The starting design is a 65-residue helical minibinder, modelled against a centrosomal protein of 95 kDa-like from Hydra vulgaris.

Target sequence, possibly a single domain: MAISKSDDDLIGLANNIVDKLNLSPSILTINQCNHFFFVQVYESILGEKPPGLNSSPVSIEDQIHNVQVVVDSLATDVLDMDLSHIDVQGIVQQNKVQVKNLLEVFDGLLDCLLEELNYEDNFYECTKNKGDDQTKINNSNQN

Starting binder: PRMLDKLSEEDREIFFEIKRRVRAAEAPSEADVARLLEAMRVKGLPSGLMKNHMQKEYARRLAAQ

A model of the two together, with the target as the first chain:
């Protein structure tokens, strides 16, 4: 089956998430964005599985349940946002719009969190550099 | 930043000491990392991402030596 242009966009989005979380393997096809993937992404961010996760999913209903607990915890515990627009059954059935919707939630969350971590890095570096360069600082320009 | 504001002053100091060692390509204290990650987990903060970020940065700094 030929990969469409929209498939390439989804794969790119998913691999941005994989790269940000230093996960393996890279995403090659849309069907890899399944219930296992979204649980893995959640756990990689939060450091623990979402409450109520079924550890041994077998049926389609188990898969739907597991994606639903991910979305519920994101909505209530992580983002404090209404995520009722995400159709979990659609995600499990690999509906591209619904897969994209959840990928976008995670990508946006990661961008936000990594920006905070990088801001703290930049602040620390600026403070360290200013201390190291105090004899060169423009305070001498006041003289 | 919201994330560090939710940590105690002691845990923020631990965070900055870990960052200092990682920037210097030095292994951070395992006890410090464990304490920071547990404090984050208890407060519902993204401890997994913090761990991953530190490990990735440490690996990057080692590779640059």
């Amino acid at each position: 089956m030929a990969i469409s242009k929209s498939d390439d966009d989804l794969i790119g989005l998913a691999n941005n998430i994989v790269d940000k979380l230093n996960l393996s393997p890279s995403i090659l096809t849309i069907n890899q964005c399944n219930h296992f993937f979204f649980v893995q992404v959640y756990e990689s961010i939060l450091g623990e599985k979402p409450p109520g996760l079924n550890s041994s999913p077998v049926s389609i209903e188990d898969q739907i349940h597991n994606v639903q607990v991910v979305v519920d915890s994101l909505a209530t515990d992580v983002l404090d946002m209404d995520l009722s627009h995400i159709d979990v059954q659609g995600i499990v059935q690999q509906n591209k719009v619904q897969v994209k919707n959840l990928l976008e939630v995670f990508d946006g969350l990661l961008d936000c969190l990594l920006e905070e971590l990088n801001y703290e890095d930049n602040f620390y570096e600026c403070t360290k550099n200013k201390g190291d360069d105090q004899t060169k600082i423009n305070n001498s320009n006041q003289n | 930043p919201r994330m560090l504001d939710k940590l105690s002053e002691e845990d923020r100091e631990i965070f900055f000491e870990i960052k200092r060692r990682v920037r210097a390509a030095e292994a951070p204290s395992e006890a410090d990392v464990a304490r920071l990650l547990e404090a984050m987990r208890v407060k519902g903060l993204p401890s997994g991402l913090m761990k991953n970020h530190m490990q990735k940065e440490y690996a990057r700094r080692l590779a640059a030596q």

The binder's third helix and the loop before it sit against a hydrophobic patch, with binder Leu49 among target Ile45, Leu110, Leu113, Leu114 and Leu117. Its first two helices add salt bridges to target Asp121 and Glu48. All structures and binding outcomes here are computer predictions, not measurements. Each variant is compared with the parent sequence, the best design up to that point.

## Arg41 and Pro46

Binder Arg41 forms a salt bridge with target Glu48, and loop residue Pro46 rests on target Ile45 and Leu113. Would you expect p.Arg41Gln with p.Pro46Glu to destabilise the complex?

Yes, it is predicted to be far less stable, with no reliable placement of the binder. Losing a charge pair while putting a carboxylate against hydrophobic residues is a plausible cause.

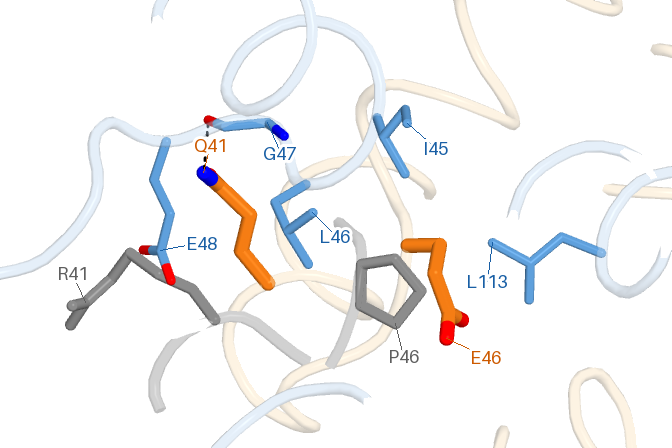
The changes p.Pro46Glu and p.Arg41Gln near target Ile45, Glu48 and Leu113, with old side chains gray, new ones orange and target residues blue. Dashes in these pictures mark polar contacts in a single prediction; the discussion ignores those that don't recur across predictions.

## Arg20 and Leu45

Arg20, in the binder's first helix, has no consistent partner, while its loop residue Leu45 grazes target Leu46. Do p.Arg20Asp and p.Leu45Lys improve or worsen binding?

They greatly worsen predicted binding, and the binder's position becomes uncertain. The sparse original contacts don't explain so large a loss.

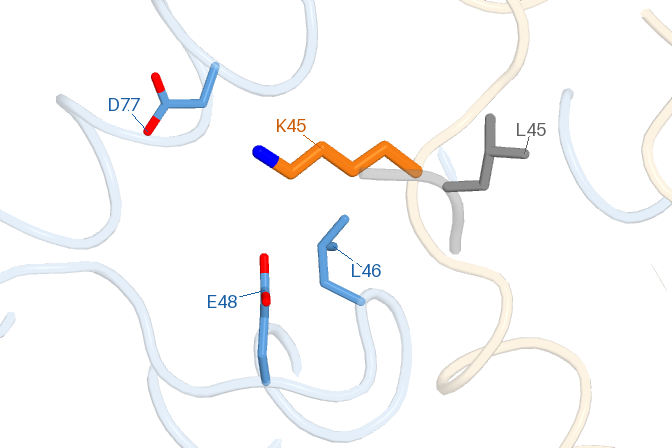
The change p.Leu45Lys beside target Leu46, Glu48 and Asp77.

## Pro46 and Leu49

Binder Pro46 and Leu49 both lie on the hydrophobic patch, and Leu49 also makes backbone hydrogen bonds with target Ser44 and Ile45. Any binding penalty from p.Pro46Val with p.Leu49Met?

Yes, a large predicted penalty, and no dependable arrangement emerges. Both replacements are hydrophobic, which suggests that shape or loop rigidity matters here too.

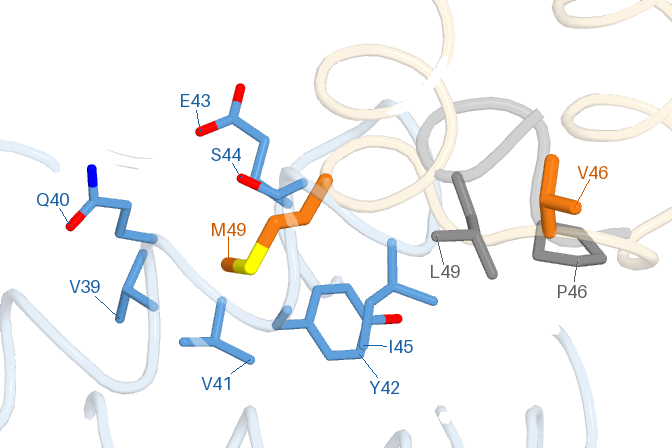
The changes p.Leu49Met and p.Pro46Val, laid onto the parent's pose, beside target Val39 through Ile45.

## Gly44 and Arg61

The binder's loop residue Gly44 brushes target Leu46, and its third-helix Arg61 just reaches target Glu125. Does p.Gly44Glu with p.Arg61Gln undermine what the parent sequence does well?

Yes, predicted binding is weaker. The new Glu44 lies against target Asp77, and binder Gln61 has no regular contact. Repulsion between the acids may contribute, as may removing a positive charge near an acidic stretch of the target.

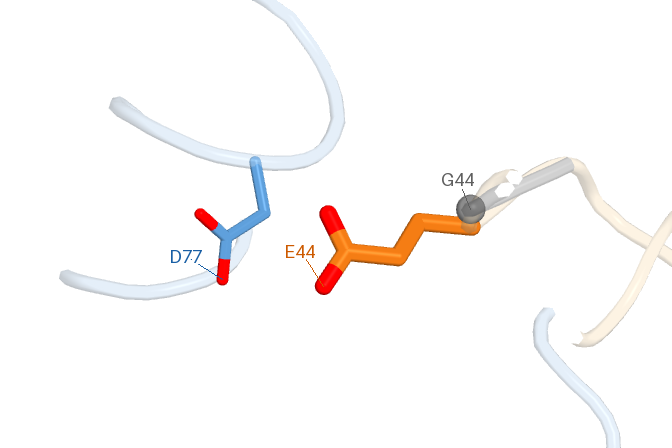
The change p.Gly44Glu next to target Asp77.

## Pro46 and Lys56

Binder Pro46 covers target Ile45 and Leu113, while Lys56, on the third helix, hydrogen-bonds to the backbone of target Asp19. Should a variant with p.Pro46Leu and p.Lys56Trp bind worse than the parent sequence?

Yes, it is expected to bind far worse, and it cannot be placed with confidence. Leucine may not hold the loop as proline's ring does, and bulky tryptophan may be a poor substitute for lysine's flexible reach.

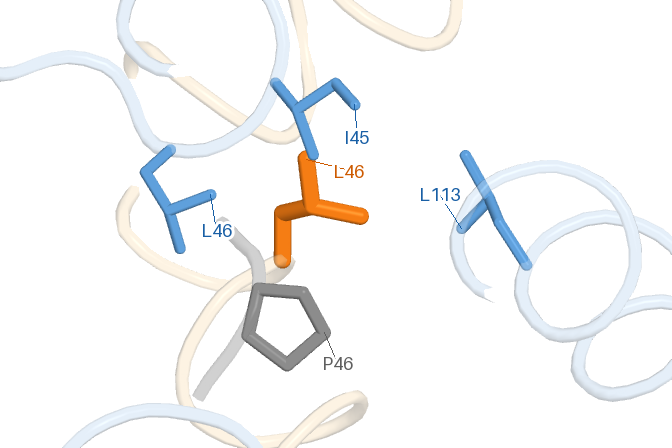
The change p.Pro46Leu with target Ile45, Leu46 and Leu113.

## Glu13 and Arg60

Neither Glu13 in the binder's first helix nor Arg60 in its third keeps contact with the target. Would you expect p.Glu13Ala with p.Arg60Glu to destabilise the complex?

No, the complex is predicted to be more stable, and this variant becomes the parent sequence. Neither new residue engages the target. Elsewhere, binder Arg2 replaces Pro1 against target Tyr119, Arg41 settles against target Glu48, and Leu49 loses its packing against target Ile45. These contacts don't clearly explain the gain.

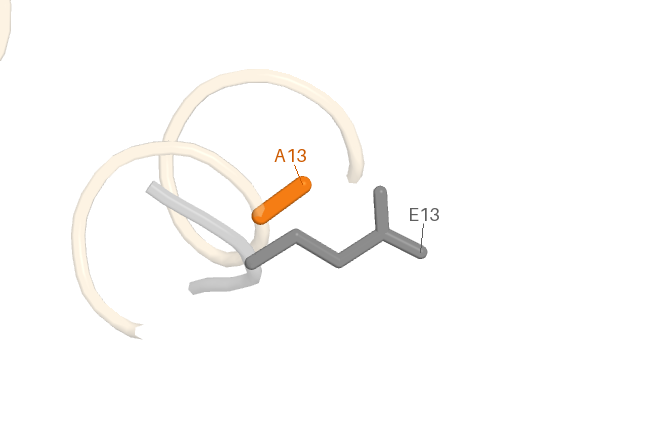
The change p.Glu13Ala, with no target residue close enough to draw.

## Leu49 and Arg61

Binder Leu49 now nestles among target Leu110, Leu113, Leu114 and Leu117, while Arg61 still skims target Glu125. Do p.Leu49Val and p.Arg61Leu improve or worsen binding?

They sharply worsen predicted binding. Val49 reaches only target Ile45 and Leu113 and loses the backbone bond to target Ser44, while Leu61 finds no lasting partner. Hydrogen bonds from binder Arg23 and His53 to target Asp121 also go. Valine is probably too short for the patch, though both changes may contribute.

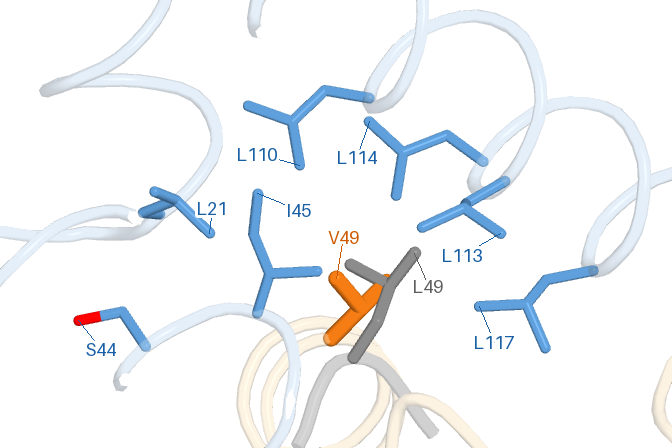
The change p.Leu49Val among target Ile45, Leu110, Leu113, Leu114 and Leu117.

## Met3 and Arg41

Met3, in the binder's opening loop, lies on target Glu116 and Leu117, and binder Arg41 pairs with target Glu48. Any binding penalty from p.Met3Phe with p.Arg41Ser?

Yes, a penalty is predicted. Phe3 keeps methionine's partners, but Ser41 hardly reaches target Glu48, and binder Lys19 loses its salt bridge to target Asp121. The missing charge pairs are a likely cause, although phenylalanine is not tested alone.

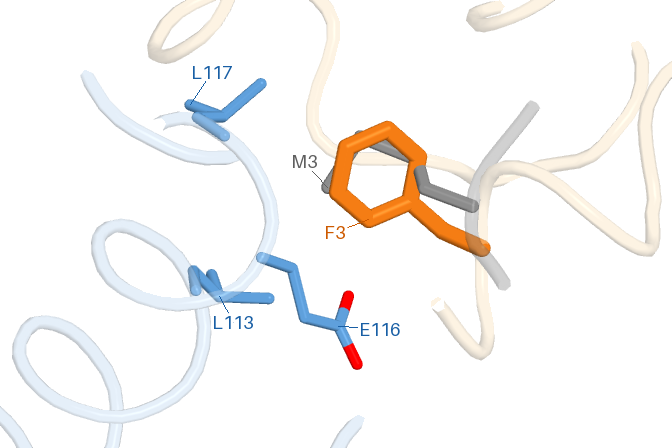
The change p.Met3Phe beside target Leu113, Glu116 and Leu117.

## Arg23 and Leu49

Arg23, on the binder's first helix, forms salt bridges with target Asp121 and Glu125 and leans on target Tyr124. Binder Leu49 fills the leucine patch. Does p.Arg23His with p.Leu49Val undermine this arrangement?

Yes, modelled binding is worse. His23 touches target Tyr124 and hydrogen-bonds to Glu125, but the salt bridges are gone. Val49 again reaches only target Ile45 and Leu113. Poorer filling of the patch and lost charge pairing could both matter.

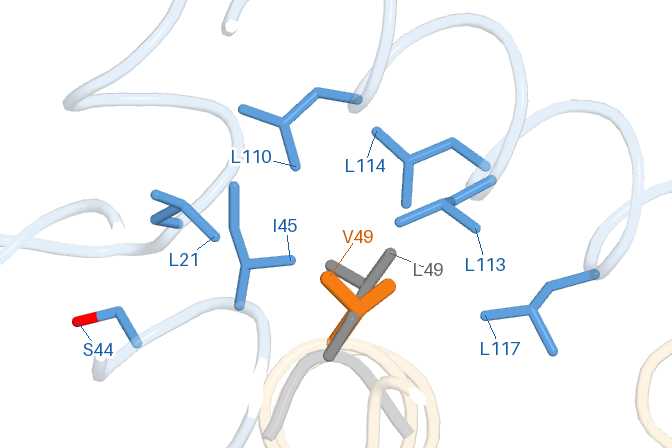
The change p.Leu49Val with target Ser44, Ile45, Leu113 and neighbouring leucines.

## Leu45 and His53

Binder Leu45 lightly meets target Leu46, while third-helix His53 rests on target Leu117 and hydrogen-bonds to Asp121. Should p.Leu45Ile with p.His53Met bind worse than the parent sequence?

Yes, far worse in the prediction. Met53 lies against target Leu114 and Leu117 without the hydrogen bond, Ile45 has no sustained contact, and binder Arg23 leaves target Tyr124. Position 53 may need a polar group, or isoleucine's branching may disturb the loop.

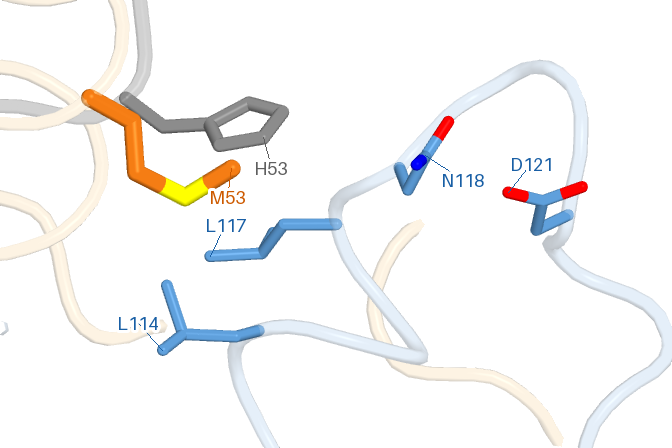
The change p.His53Met near target Leu114, Leu117, Asn118 and Asp121.

## Asn52 and Lys56

On the binder's third helix, Asn52 hydrogen-bonds to the backbone of target Leu21, and Lys56 now only grazes target Asp19. Would you expect p.Asn52Leu with p.Lys56Arg to destabilise the complex?

No, it is predicted to be stabilised, and both changes join the parent sequence. Leu52 rests against target Leu21, while Arg56 lies along target Lys20 and bonds to the backbones of Asp19 and Lys20. Leucine plausibly suits its hydrophobic neighbour, and arginine offers more hydrogen-bonding reach than lysine. Either or both could supply the gain.

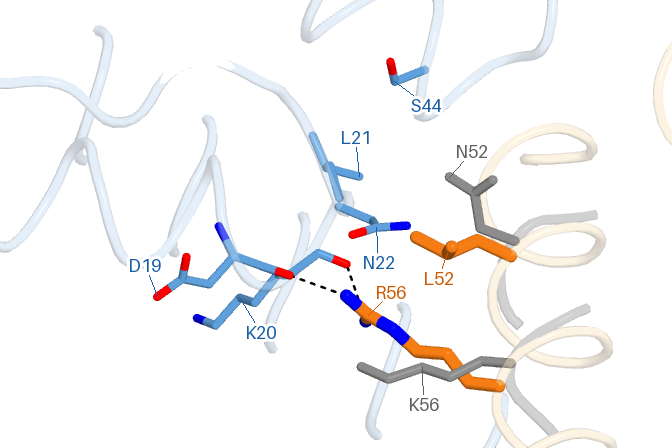
The changes p.Lys56Arg and p.Asn52Leu beside target Asp19, Lys20 and Leu21.

## Arg2 and Leu49

In the binder's opening loop, Arg2 lies against target Tyr119 and Phe123 and forms a salt bridge with Glu120. Binder Leu49 remains among the target's leucines. Do p.Arg2Leu and p.Leu49Gln improve or worsen binding?

They worsen computed binding by a wide margin. The binder shifts, Leu2 makes only glancing contact, and Gln49 keeps just Leu110 of those target leucines. A polar amide probably suits the patch poorly, and the lost salt bridge may add to the cost.

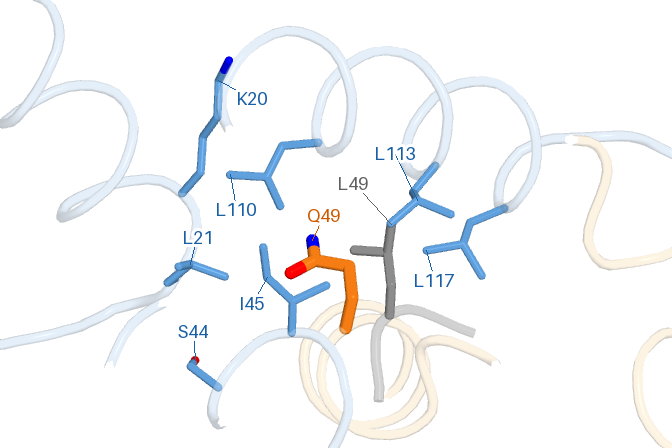
The change p.Leu49Gln among target Ile45, Leu110, Leu113 and Leu117.

## Gly48 and Leu52

Near the start of the binder's third helix, Gly48 bonds backbone to backbone with target Ile45. A turn later, Leu52 meets target Leu21. Any binding penalty from p.Gly48Thr with p.Leu52Trp?

Yes, a heavy one is predicted. The binder moves, Thr48 loses the backbone bond, and Trp52 sits on target Asn22 instead. The extra bulk may keep the helix from approaching closely.

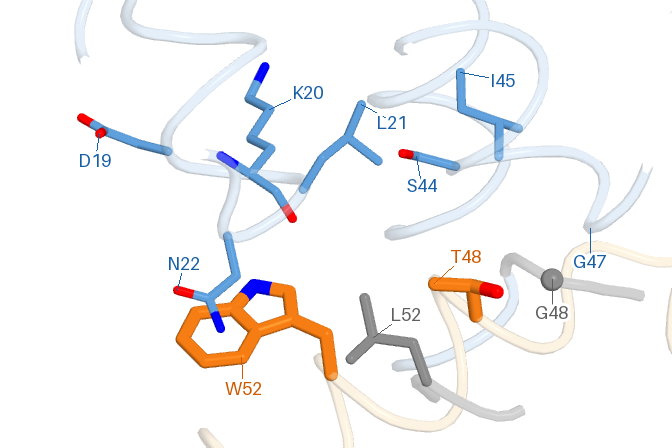
The changes p.Leu52Trp and p.Gly48Thr near target Leu21, Asn22, Ser44 and Ile45.

## Leu4 and Arg56

The binder's loop residue Leu4 rests on target Glu120 and bonds to it through its own backbone. Binder Arg56 holds the backbone of target Asp19 and Lys20. Does p.Leu4Ala with p.Arg56Met undermine the parent sequence?

Yes, predicted binding falls steeply. The binder is displaced, and neither new residue stays in contact. Methionine cannot donate arginine's hydrogen bonds and alanine offers less surface than leucine, so both sites probably loosen.

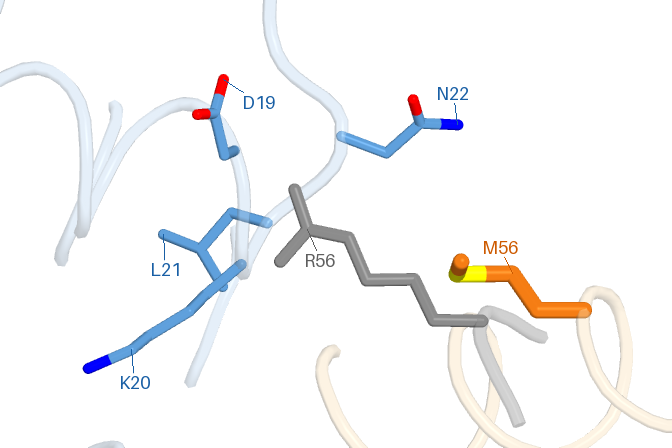
The change p.Arg56Met beside target Asp19, Lys20, Leu21 and Asn22.

## Pro46 and Ser47

Binder Pro46 sits on target Ile45 and Leu113, and Ser47 opens the third helix with a hydrogen bond to the backbone of target Leu46. Should p.Pro46Met with p.Ser47Ile bind worse than the parent sequence?

Yes, it is expected to bind far worse, with no trustworthy bound arrangement. Losing proline's rigidity, serine's hydroxyl or both may unsettle the entry to the helix.

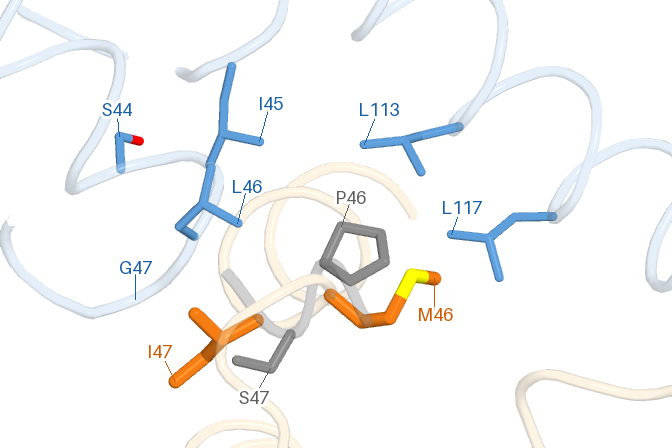
The changes p.Pro46Met and p.Ser47Ile with target Ile45, Leu46, Gly47 and Leu113.

## Gly48 and Leu52 revisited

Binder Gly48 still bonds to the backbone of target Ile45, and Leu52 still meets target Leu21. Would you expect p.Gly48Gln with p.Leu52Asn to destabilise the complex?

Yes, the modelled complex is less stable. In a shifted pose, Gln48 touches target Ser44 and Gly47 but lacks the backbone bond, and the restored Asn52 only brushes target Ser44. A side chain at position 48 may crowd the interface, though giving up leucine could also contribute.

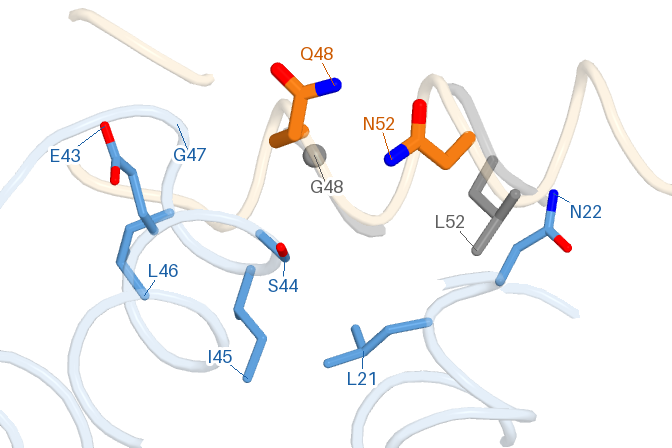
The changes p.Gly48Gln and p.Leu52Asn near target Leu21, Ser44, Ile45 and Gly47.

## Ser47 and His53

Binder Ser47 bonds to the backbone of target Leu46, while His53 touches target Leu117 and bonds to Asp121. Do p.Ser47Arg and p.His53Trp improve or worsen binding?

They improve predicted binding, and both are kept. The pose shifts, with Arg47 bonding to the backbone of target Gly47 and forming a salt bridge with Glu48. Trp53 stays on target Leu117 and hydrogen-bonds to Asn118, while binder Leu4 moves from target Glu120 to Glu116. The new charge pair may help, as may a broad ring that can still donate a hydrogen bond.

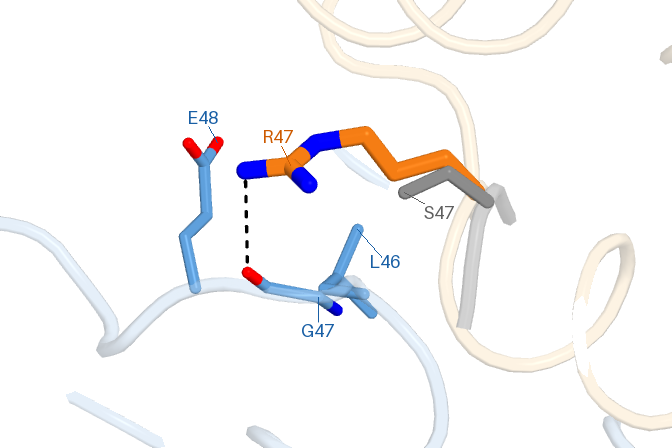
The change p.Ser47Arg beside target Leu46, Gly47 and Glu48.

## The resulting design

The best design overall: PRMLDKLSEEDRAIFFEIKRRVRAAEAPSEADVARLLEAMRVKGLPRGLMKLWMQREYAERLAAQ

It carries p.Glu13Ala, p.Ser47Arg, p.Asn52Leu, p.His53Trp, p.Lys56Arg and p.Arg60Glu. It is predicted to bind far better than the starting design, with a confidently modelled interface.

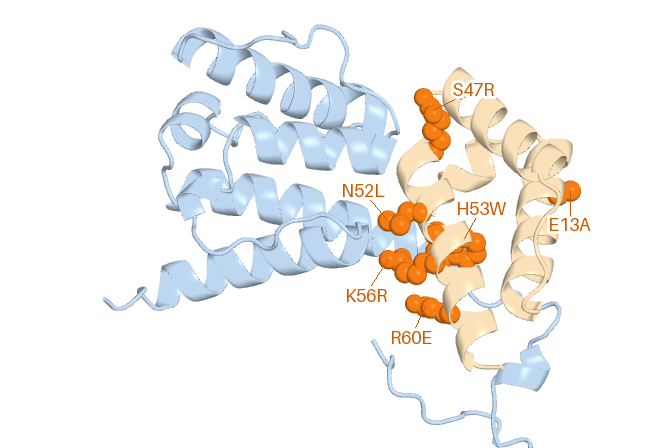
The whole final complex, with the target pale blue, the binder pale orange and side chains that differ from the start as orange spheres.

## What this target wants

The predictions favor a closely fitted hydrophobic centre: binder Pro46 on target Ile45 and Leu113, Gly48 leaving room for a backbone bond, and Leu49 reaching target Leu110, Leu113 and Leu114. Binder Met3, Phe15 and Met50 cover target Leu117, and Leu52 extends the contact to target Leu21.

Around that centre, they favor side chains that combine packing with hydrogen bonding: arginine at binder position 47 near target Glu48, tryptophan at 53 by target Leu117 and Asn118, and arginine at 56 for the backbone of target Lys20.

Because the changes come in pairs, these individual preferences are inferences. With that caution, the predictions argue against replacing binder Pro46 or Leu45, adding a side chain at 48, or swapping Leu49 for something shorter, more flexible or polar. They also discourage placing an acid beside target Asp77, or removing the binder's charge pairs and hydrogen-bond donors at the rim.